Client: The target is a bacterial DUF4387 domain-containing protein: MTTQKLSELAKTIRSKNAGVNKITFDIIFRDGATYERVKRSRVLTREGMAGLFRIPPERISDFVEYDPGYAIKFTIYRLRPSGSAGDGDIFGAQQYAPLLDLPIPA

The starting minibinder is: QSLEEIIEFLRENFPEELEEEEEFEFPDSSSDDDHIAIFIDSDYDDDDGEYDVTLFAFSGNDLYLYDFQFYGYSRLRNSIEILYDYFGDFDVFR

Modelled complex:
């Protein structure tokens, strides 16, 4: 086995609104060893997330590795304000989907 | 402080602001001290803005993730002071 999906390594992967113009993502890992393994892979980085979401790195307003919680948290600017015309996810709660199948090296 | 005490404190002091919570148990983690981190997820706005905040609370082997929405910067600032008085030292991220 050469990779595992991020959804297999994390206890939770979620998104929510961060005001009307941003969406924040939380990834909580099962234990410290898994968290450190994922950090060492360098897949979950500011640059990696910009690539995954097909956005310029400037649209990622924050990227934090919170070691005590075995968590990675990052925030991106929305293309459309929450609740505006064309917004398919008013609460920002479905935006995490590209993370689910993200391959992480063993 | 027990996890039930933390939940009760948050519900008692922030009943209108507390939106969701999730619990995580870590089998290999151990901490003698409670600690929290607060992430102010929204951009700064004036005093009539809405602020989305994520609070991580770690007690023993448990991590709780709390979602808050505060109306106005003054309420947010005062609420951070309330959290500081209850938890003591903690991290604030913007």
């Amino acid at each position: 086995m050469t990779t595992q999906k991020l959804s297999e390594l994390a206890k939770t992967i979620r998104s929510k609104n961060a005001g009307v113009n941003k969406i924040t993502f939380d990834i909580i890992f099962r234990d410290g060893a898994t968290y450190e393994r994922v950090k060492r892979s360098r897949v979950l980085t500011r640059e990696g997330m910009a690539g995954l979401f097909r956005i310029p790195p400037e649209r990622i307003s924050d990227f934090v590795e919170y070691d005590p919680g075995y968590a990675i948290k990052f925030t991106i600017y929305r293309l459309r304000p929450s609740g505006s015309a064309g917004d398919g996810d008013i609460f920002g709660a479905q935006q995490y989907a590209p993370l689910l199948d993200l391959p992480i090296p063993a | 402080q027990s996890l039930e005490e933390i939940i009760e404190f948050l519900r008692e002091n922030f009943p209108e602001e507390l939106e969701e919570e999730e619990e995580f148990e870590f089998p290999d983690s151990s901490s003698d001290d409670d600690h929290i981190a607060i992430f102010i997820d929204s951009d700064y706005d004036d005093d009539d803005g809405e602020y989305d905040v994520t609070l991580f609370a770690f007690s023993g082997n448990d991590l709780y993730l709390y979602d808050f929405q505060f109306y106005g910067y003054s309420r947010l600032r005062n609420s951070i002071e309330i959290l500081y008085d209850y938890f003591g030292d903690f991290d604030v991220f913007r």

All structures and changes in binding here are computed, and none is confirmed by measurement.

How do leucine in place of the binder's Phe39 and asparagine in place of Asp52 affect it?

Consultant: It probably underperforms the start by far, with no reliable pose. Phe39 lies against the target's Val64, Tyr66 and Lys73, and Asp52 hydrogen-bonds to the target's Gly19 backbone. Either change could be responsible.

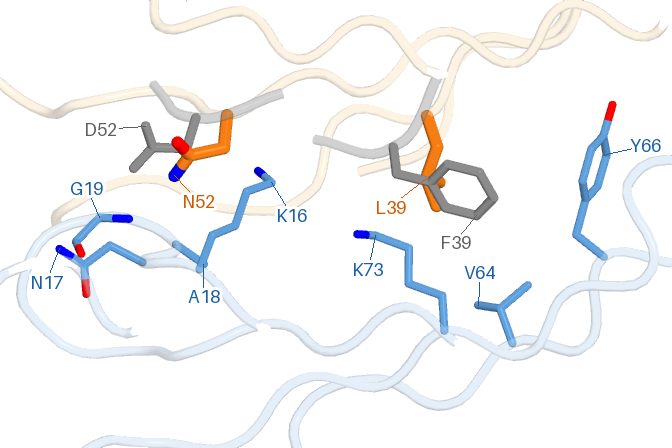
Leu39 and Asn52 on the earlier pose near target Tyr66 and Gly19, with old side chains gray, new ones orange and target residues blue. Throughout, dashed lines are the polar contacts of just the one model drawn; some don't hold up in repeat predictions, and the text doesn't count them.

Client: Would asparagine in place of Ser42 and valine in place of Leu65 be expected to raise or lower binding?

Consultant: Lower it, most likely. The loop's hydrogen bond moves from target Gly19 to Lys22, and the shorter Val65 only grazes target Arg14.

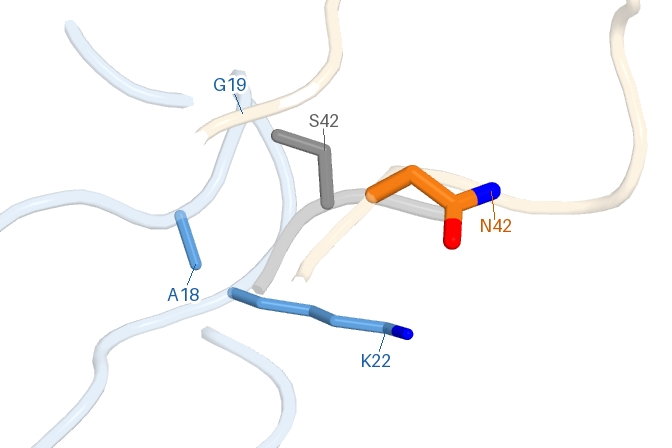
Asn42 near target Ala18, Gly19 and Lys22.

Client: How would you label histidine in place of Leu65 with glutamate in place of Asp67?

Consultant: Detrimental, by prediction. His65 hydrogen-bonds to target Arg14 and Asp26. Glu67 keeps the Arg14 salt bridge but nears Asp26, which may repel it.

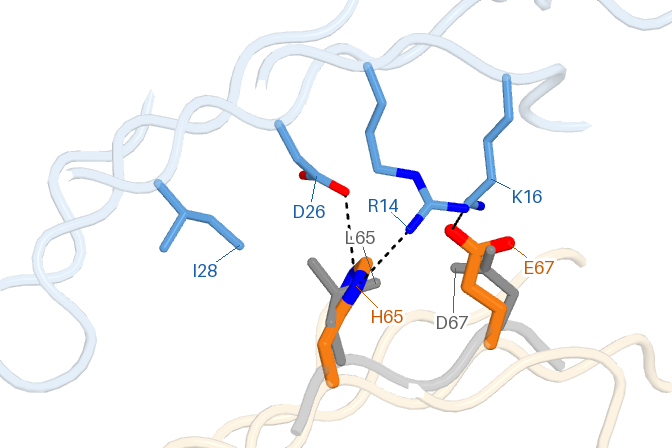
His65 and Glu67 near target Arg14 and Asp26.

Client: Do aspartate in place of His35 and asparagine in place of Leu63 hurt or help?

Consultant: They are predicted to hurt badly, leaving no dependable pose. His35 covers target Pro68, and Leu63 covers Ile28 and Gly69. Small polar replacements plausibly suit those nonpolar surfaces poorly.

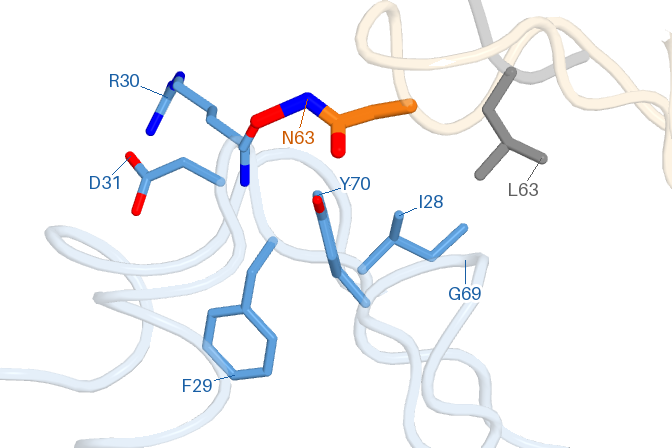
Asn63 near target Ile28 and Gly69.

Client: How does the binder fare with lysine in place of Ala37 and proline in place of Ser42?

Consultant: Probably far worse, and its placement is uncertain. Lysine may crowd target Tyr66, where alanine fits, while proline removes the hydroxyl that can bond to target Gly19.

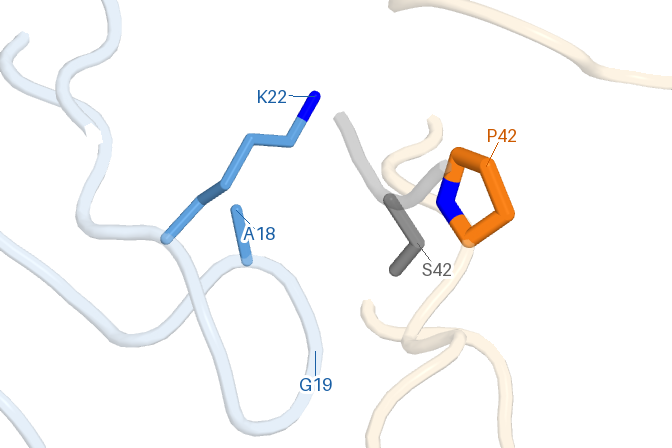
Pro42 on the earlier pose near target Gly19.

Client: Are leucine in place of Phe26 and aspartate in place of Pro27 predicted to raise or lower binding?

Consultant: Raise it greatly, most likely, so both carry forward. Leu26 touches less than phenylalanine did, but Asp27 forms a salt bridge and a backbone hydrogen bond with target Arg30, which proline hardly reached. The binder's Asp28 also gains a bond to target Tyr70. Better anchoring of this loop may explain the gain.

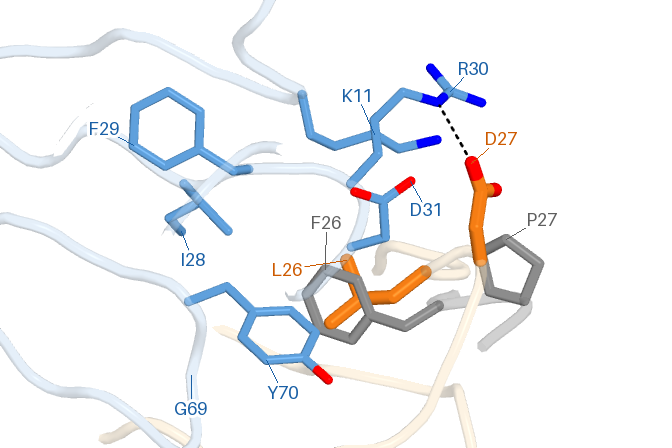
Leu26 and Asp27 near target Arg30 and Tyr70.

Client: What label fits arginine in place of Glu25 with isoleucine in place of Leu26?

Consultant: Detrimental, in the model. The backbone bond to target Lys11 disappears, and arginine brings positive charge near that lysine. Ile26 trades target Arg30 for Tyr70.

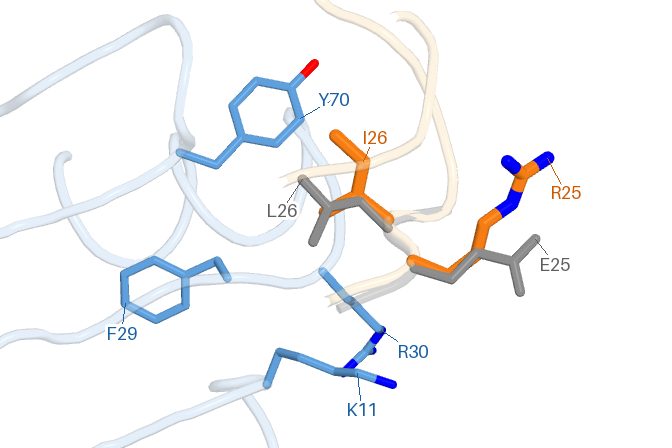
Arg25 and Ile26 near target Lys11 and Tyr70.

Client: Do serine in place of Ala37 and isoleucine in place of Phe56 hurt or help?

Consultant: Neither, as predicted, so neither is kept. Serine stays small and hydrogen-bonds to target Tyr66. Ile56 moves from target Ile28 and Ala71 to Tyr66, perhaps an even trade.

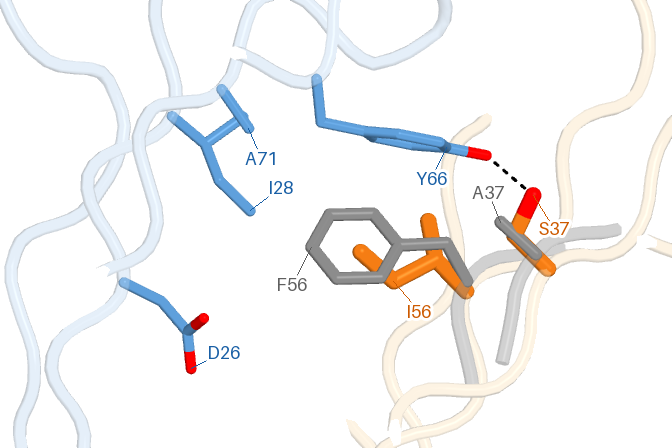
Ser37 and Ile56 near target Tyr66 and Ile28.

Client: How do tryptophan in place of Asp27 and glutamate in place of Thr54 compare with the best design so far?

Consultant: They probably underperform it by far. Trp27 keeps the backbone bond to target Arg30 but loses the salt bridge. Glu54 replaces hydrogen bonds to target Lys16 and Lys73 with salt bridges to Arg14 and Lys73, yet approaches the like-charged Asp26.

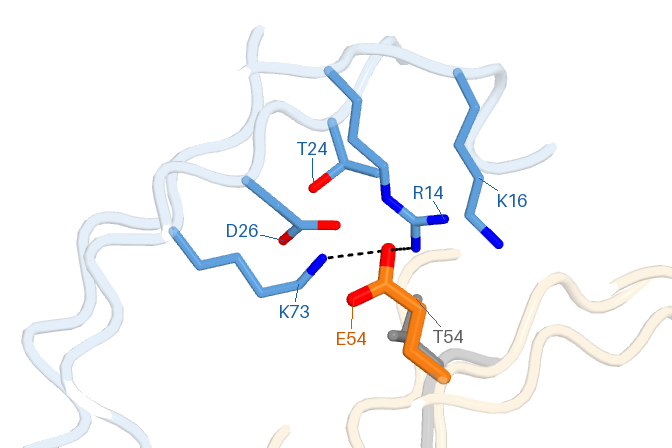
Glu54 among target Arg14, Asp26 and Lys73.

Client: Would tryptophan in place of Leu26 and tyrosine in place of Ile36 be expected to raise or lower binding?

Consultant: Lower it, most likely. Trp26 spreads over target Ile28, Phe29, Arg30, Gly69 and Tyr70, but the binder's Asp27, Asp28 and Ser30 lose packing, suggesting its bulk disturbs the loop. Position 36 hardly meets the target either way.

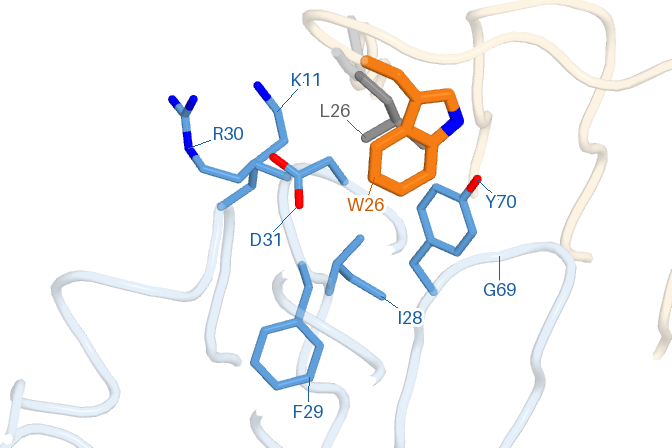
Trp26 near target Arg30 and Tyr70.

Client: And your label for tryptophan in place of Asp41 with leucine in place of Phe93?

Consultant: Predicted detrimental. Trp41 bonds to target Thr75 but cannot replace aspartate's salt bridges to Lys16 and Lys73. Leu93 keeps target Tyr66 and loses Val64.

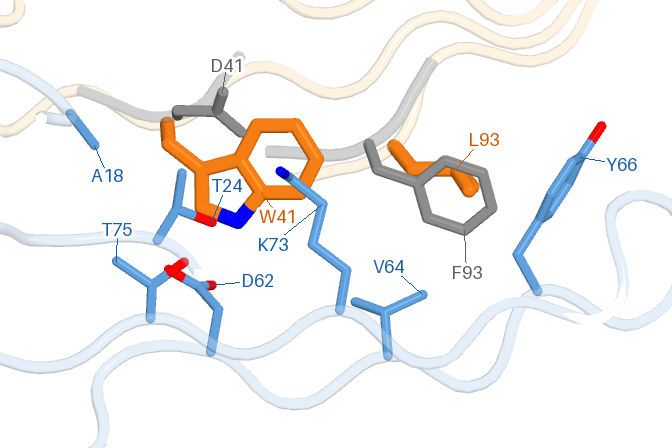
Trp41 and Leu93 near target Lys73, Thr75 and Tyr66.

Client: Do aspartate in place of Phe24 and tryptophan in place of Phe56 hurt or help?

Consultant: They are expected to hurt. Asp24 gains a salt bridge to target Lys11 but leaves Thr12. Trp56 touches more of the target, possibly crowding out the binder's Phe39, which loses target Val64 and Tyr66.

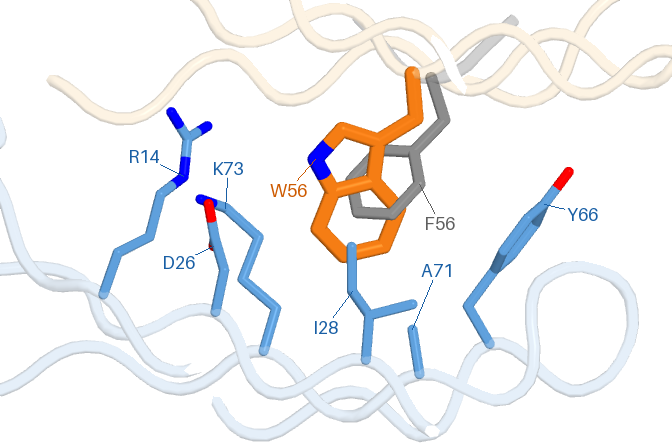
Trp56 near target Ile28, Tyr66 and Lys73.

Client: How does the binder do with asparagine in place of Ser42 and valine in place of Phe58?

Consultant: It probably outperforms the best design so far, and both carry forward. Asn42 rests against target Ala18 and Gly19, which serine only brushed. Val58 keeps target Pro68 and vacates Tyr66 and Gly69, which the binder's Phe56 and Leu63 take up. Asn42 also appeared in a losing step, so its own contribution is unclear.

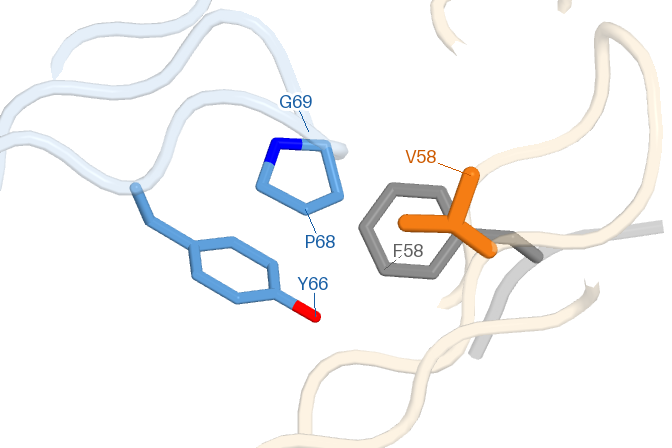
Val58 near target Tyr66, Pro68 and Gly69.

Client: Is valine in place of both Phe24 and Ile38 predicted to raise or lower binding?

Consultant: Neither; predicted binding stays about level, so they are dropped. Val24 loses target Thr12 but still meets Lys11 and Ile28. Position 38 has no lasting contact.

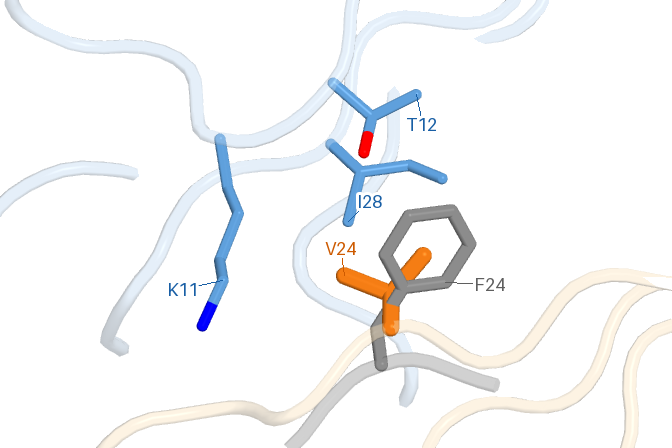
Val24 near target Lys11, Thr12 and Ile28.

Client: Which label suits phenylalanine in place of Asn42 with tyrosine in place of Leu63?

Consultant: Detrimental, as computed. Tyr63 keeps leucine's contacts and adds a bond to the target's Gly69 backbone. However, Phe42 gives up target Ala18 and Gly19 for a backbone bond to Lys22, and the binder's Glu22 loses its salt bridge to target Arg14.

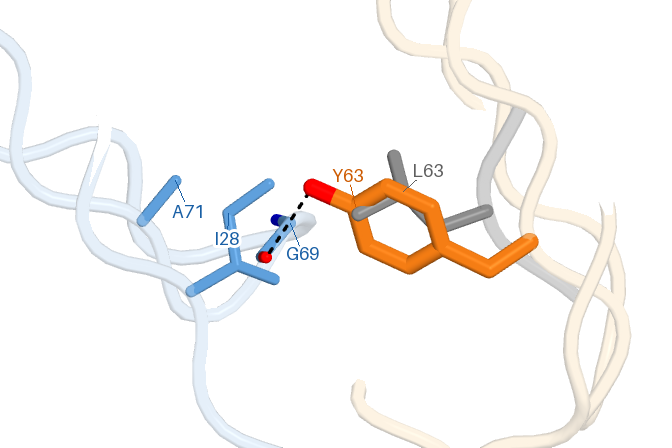
Tyr63 near target Ile28 and Gly69.

Client: Do lysine in place of Ala37 and isoleucine in place of Leu65 hurt or help?

Consultant: They hurt badly, by prediction. Lys37 still meets target Tyr66, but the binder's Phe39 loses Tyr66 and Lys73, again suggesting crowding. Ile65 only skims target Ile28, where leucine packed.

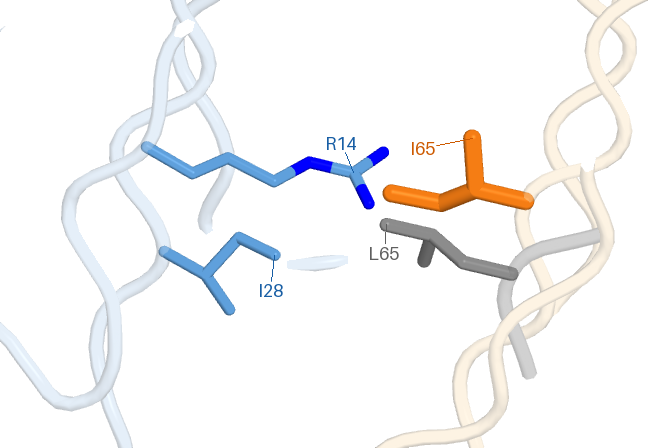
Ile65 near target Arg14 and Ile28.

Client: How do isoleucine in place of Asp27 and histidine in place of Val53 perform?

Consultant: Probably far worse, with no trustworthy pose. Isoleucine removes the negative charge beside target Arg30. Val53 has no stable target contact, so histidine might instead disturb the binder's fold.

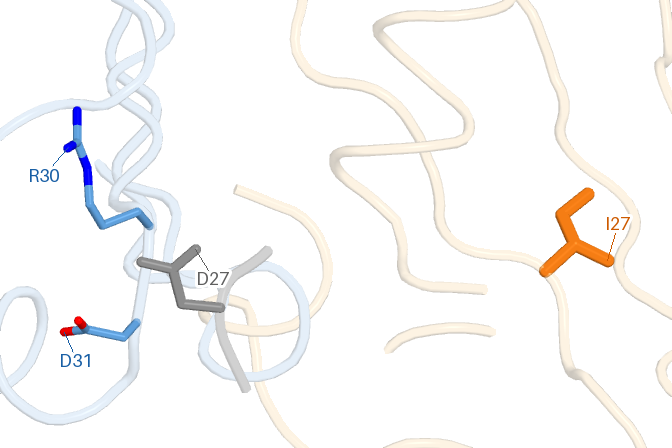
Ile27 on the earlier pose near target Arg30 and Asp31.

Client: Would phenylalanine in place of Leu26 and glutamine in place of Leu65 be expected to raise or lower binding?

Consultant: Lower it sharply, most likely. Phe26 adds target Arg30 and Gly69 to its Tyr70 contact, but the binder's Ser30 loses its backbone bond to Tyr70. Polar Gln65 scarcely touches target Ile28.

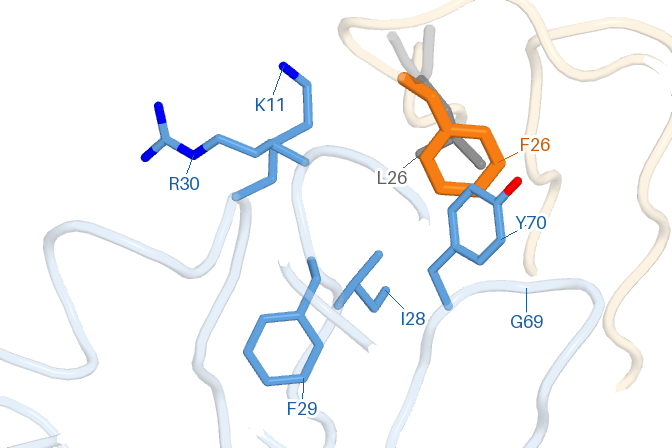
Phe26 near target Arg30, Gly69 and Tyr70.

Client: How would you label valine in place of both Ala37 and Phe39?

Consultant: Strongly detrimental, in the model. Val37 still touches target Tyr66, but Val39 reaches only Val64, losing Tyr66 and Lys73. It seems too short to replace the ring.

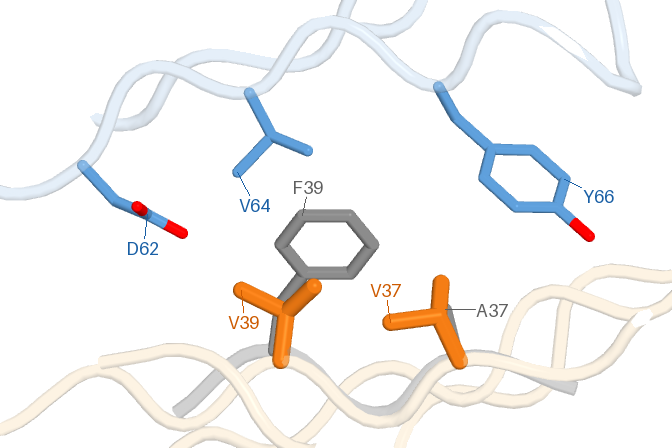
Val37 and Val39 near target Val64 and Tyr66, with the old binder laid onto the new pose.

Client: Which design is best overall?

Consultant: The one carrying Leu26, Asp27, Asn42 and Val58, predicted to bind far better than the start, with a confidently modelled interface: QSLEEIIEFLRENFPEELEEEEEFELDDSSSDDDHIAIFIDNDYDDDDGEYDVTLFAVSGNDLYLYDFQFYGYSRLRNSIEILYDYFGDFDVFR

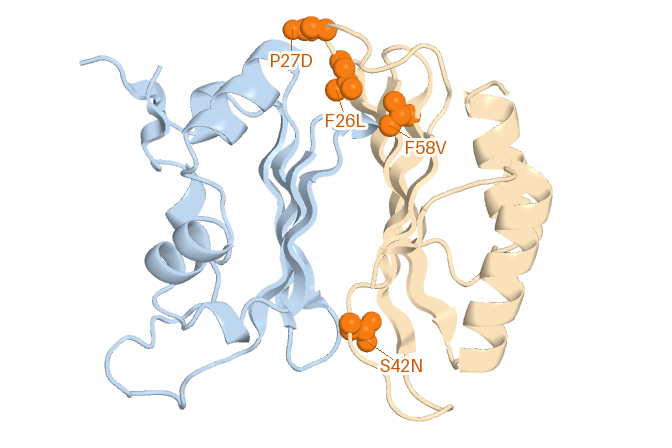
The final complex, with the target pale blue, the binder pale orange and changed side chains as orange spheres.

Client: What does this target want from a binder?

Consultant: Every step paired two changes, so preferences at single positions are inferences. The predictions favor a loop anchored on the target's Arg30 and Tyr70, with the binder's Leu26 and Asp27 followed by hydrogen-bonding residues at 28 to 30.

Across the target's Ile28, Val64, Tyr66 and Pro68, they favor closely fitted binder side chains: a small residue at 37, phenylalanine at 39, valine at 58 and leucine at 63 and 65. The binder's Glu22, Asp41, Asp43 and Asp67 supply negative charge for the target's Arg14, Lys73, Lys22 and Lys16.

The predictions disfavor large rings at binder position 26, anything larger than serine at 37, shrinking Phe39, removing the charge at 27 or 41, and extending acidic side chains toward the target's Asp26. Extra contacts from a bulky residue often come with lost contacts for its neighbors.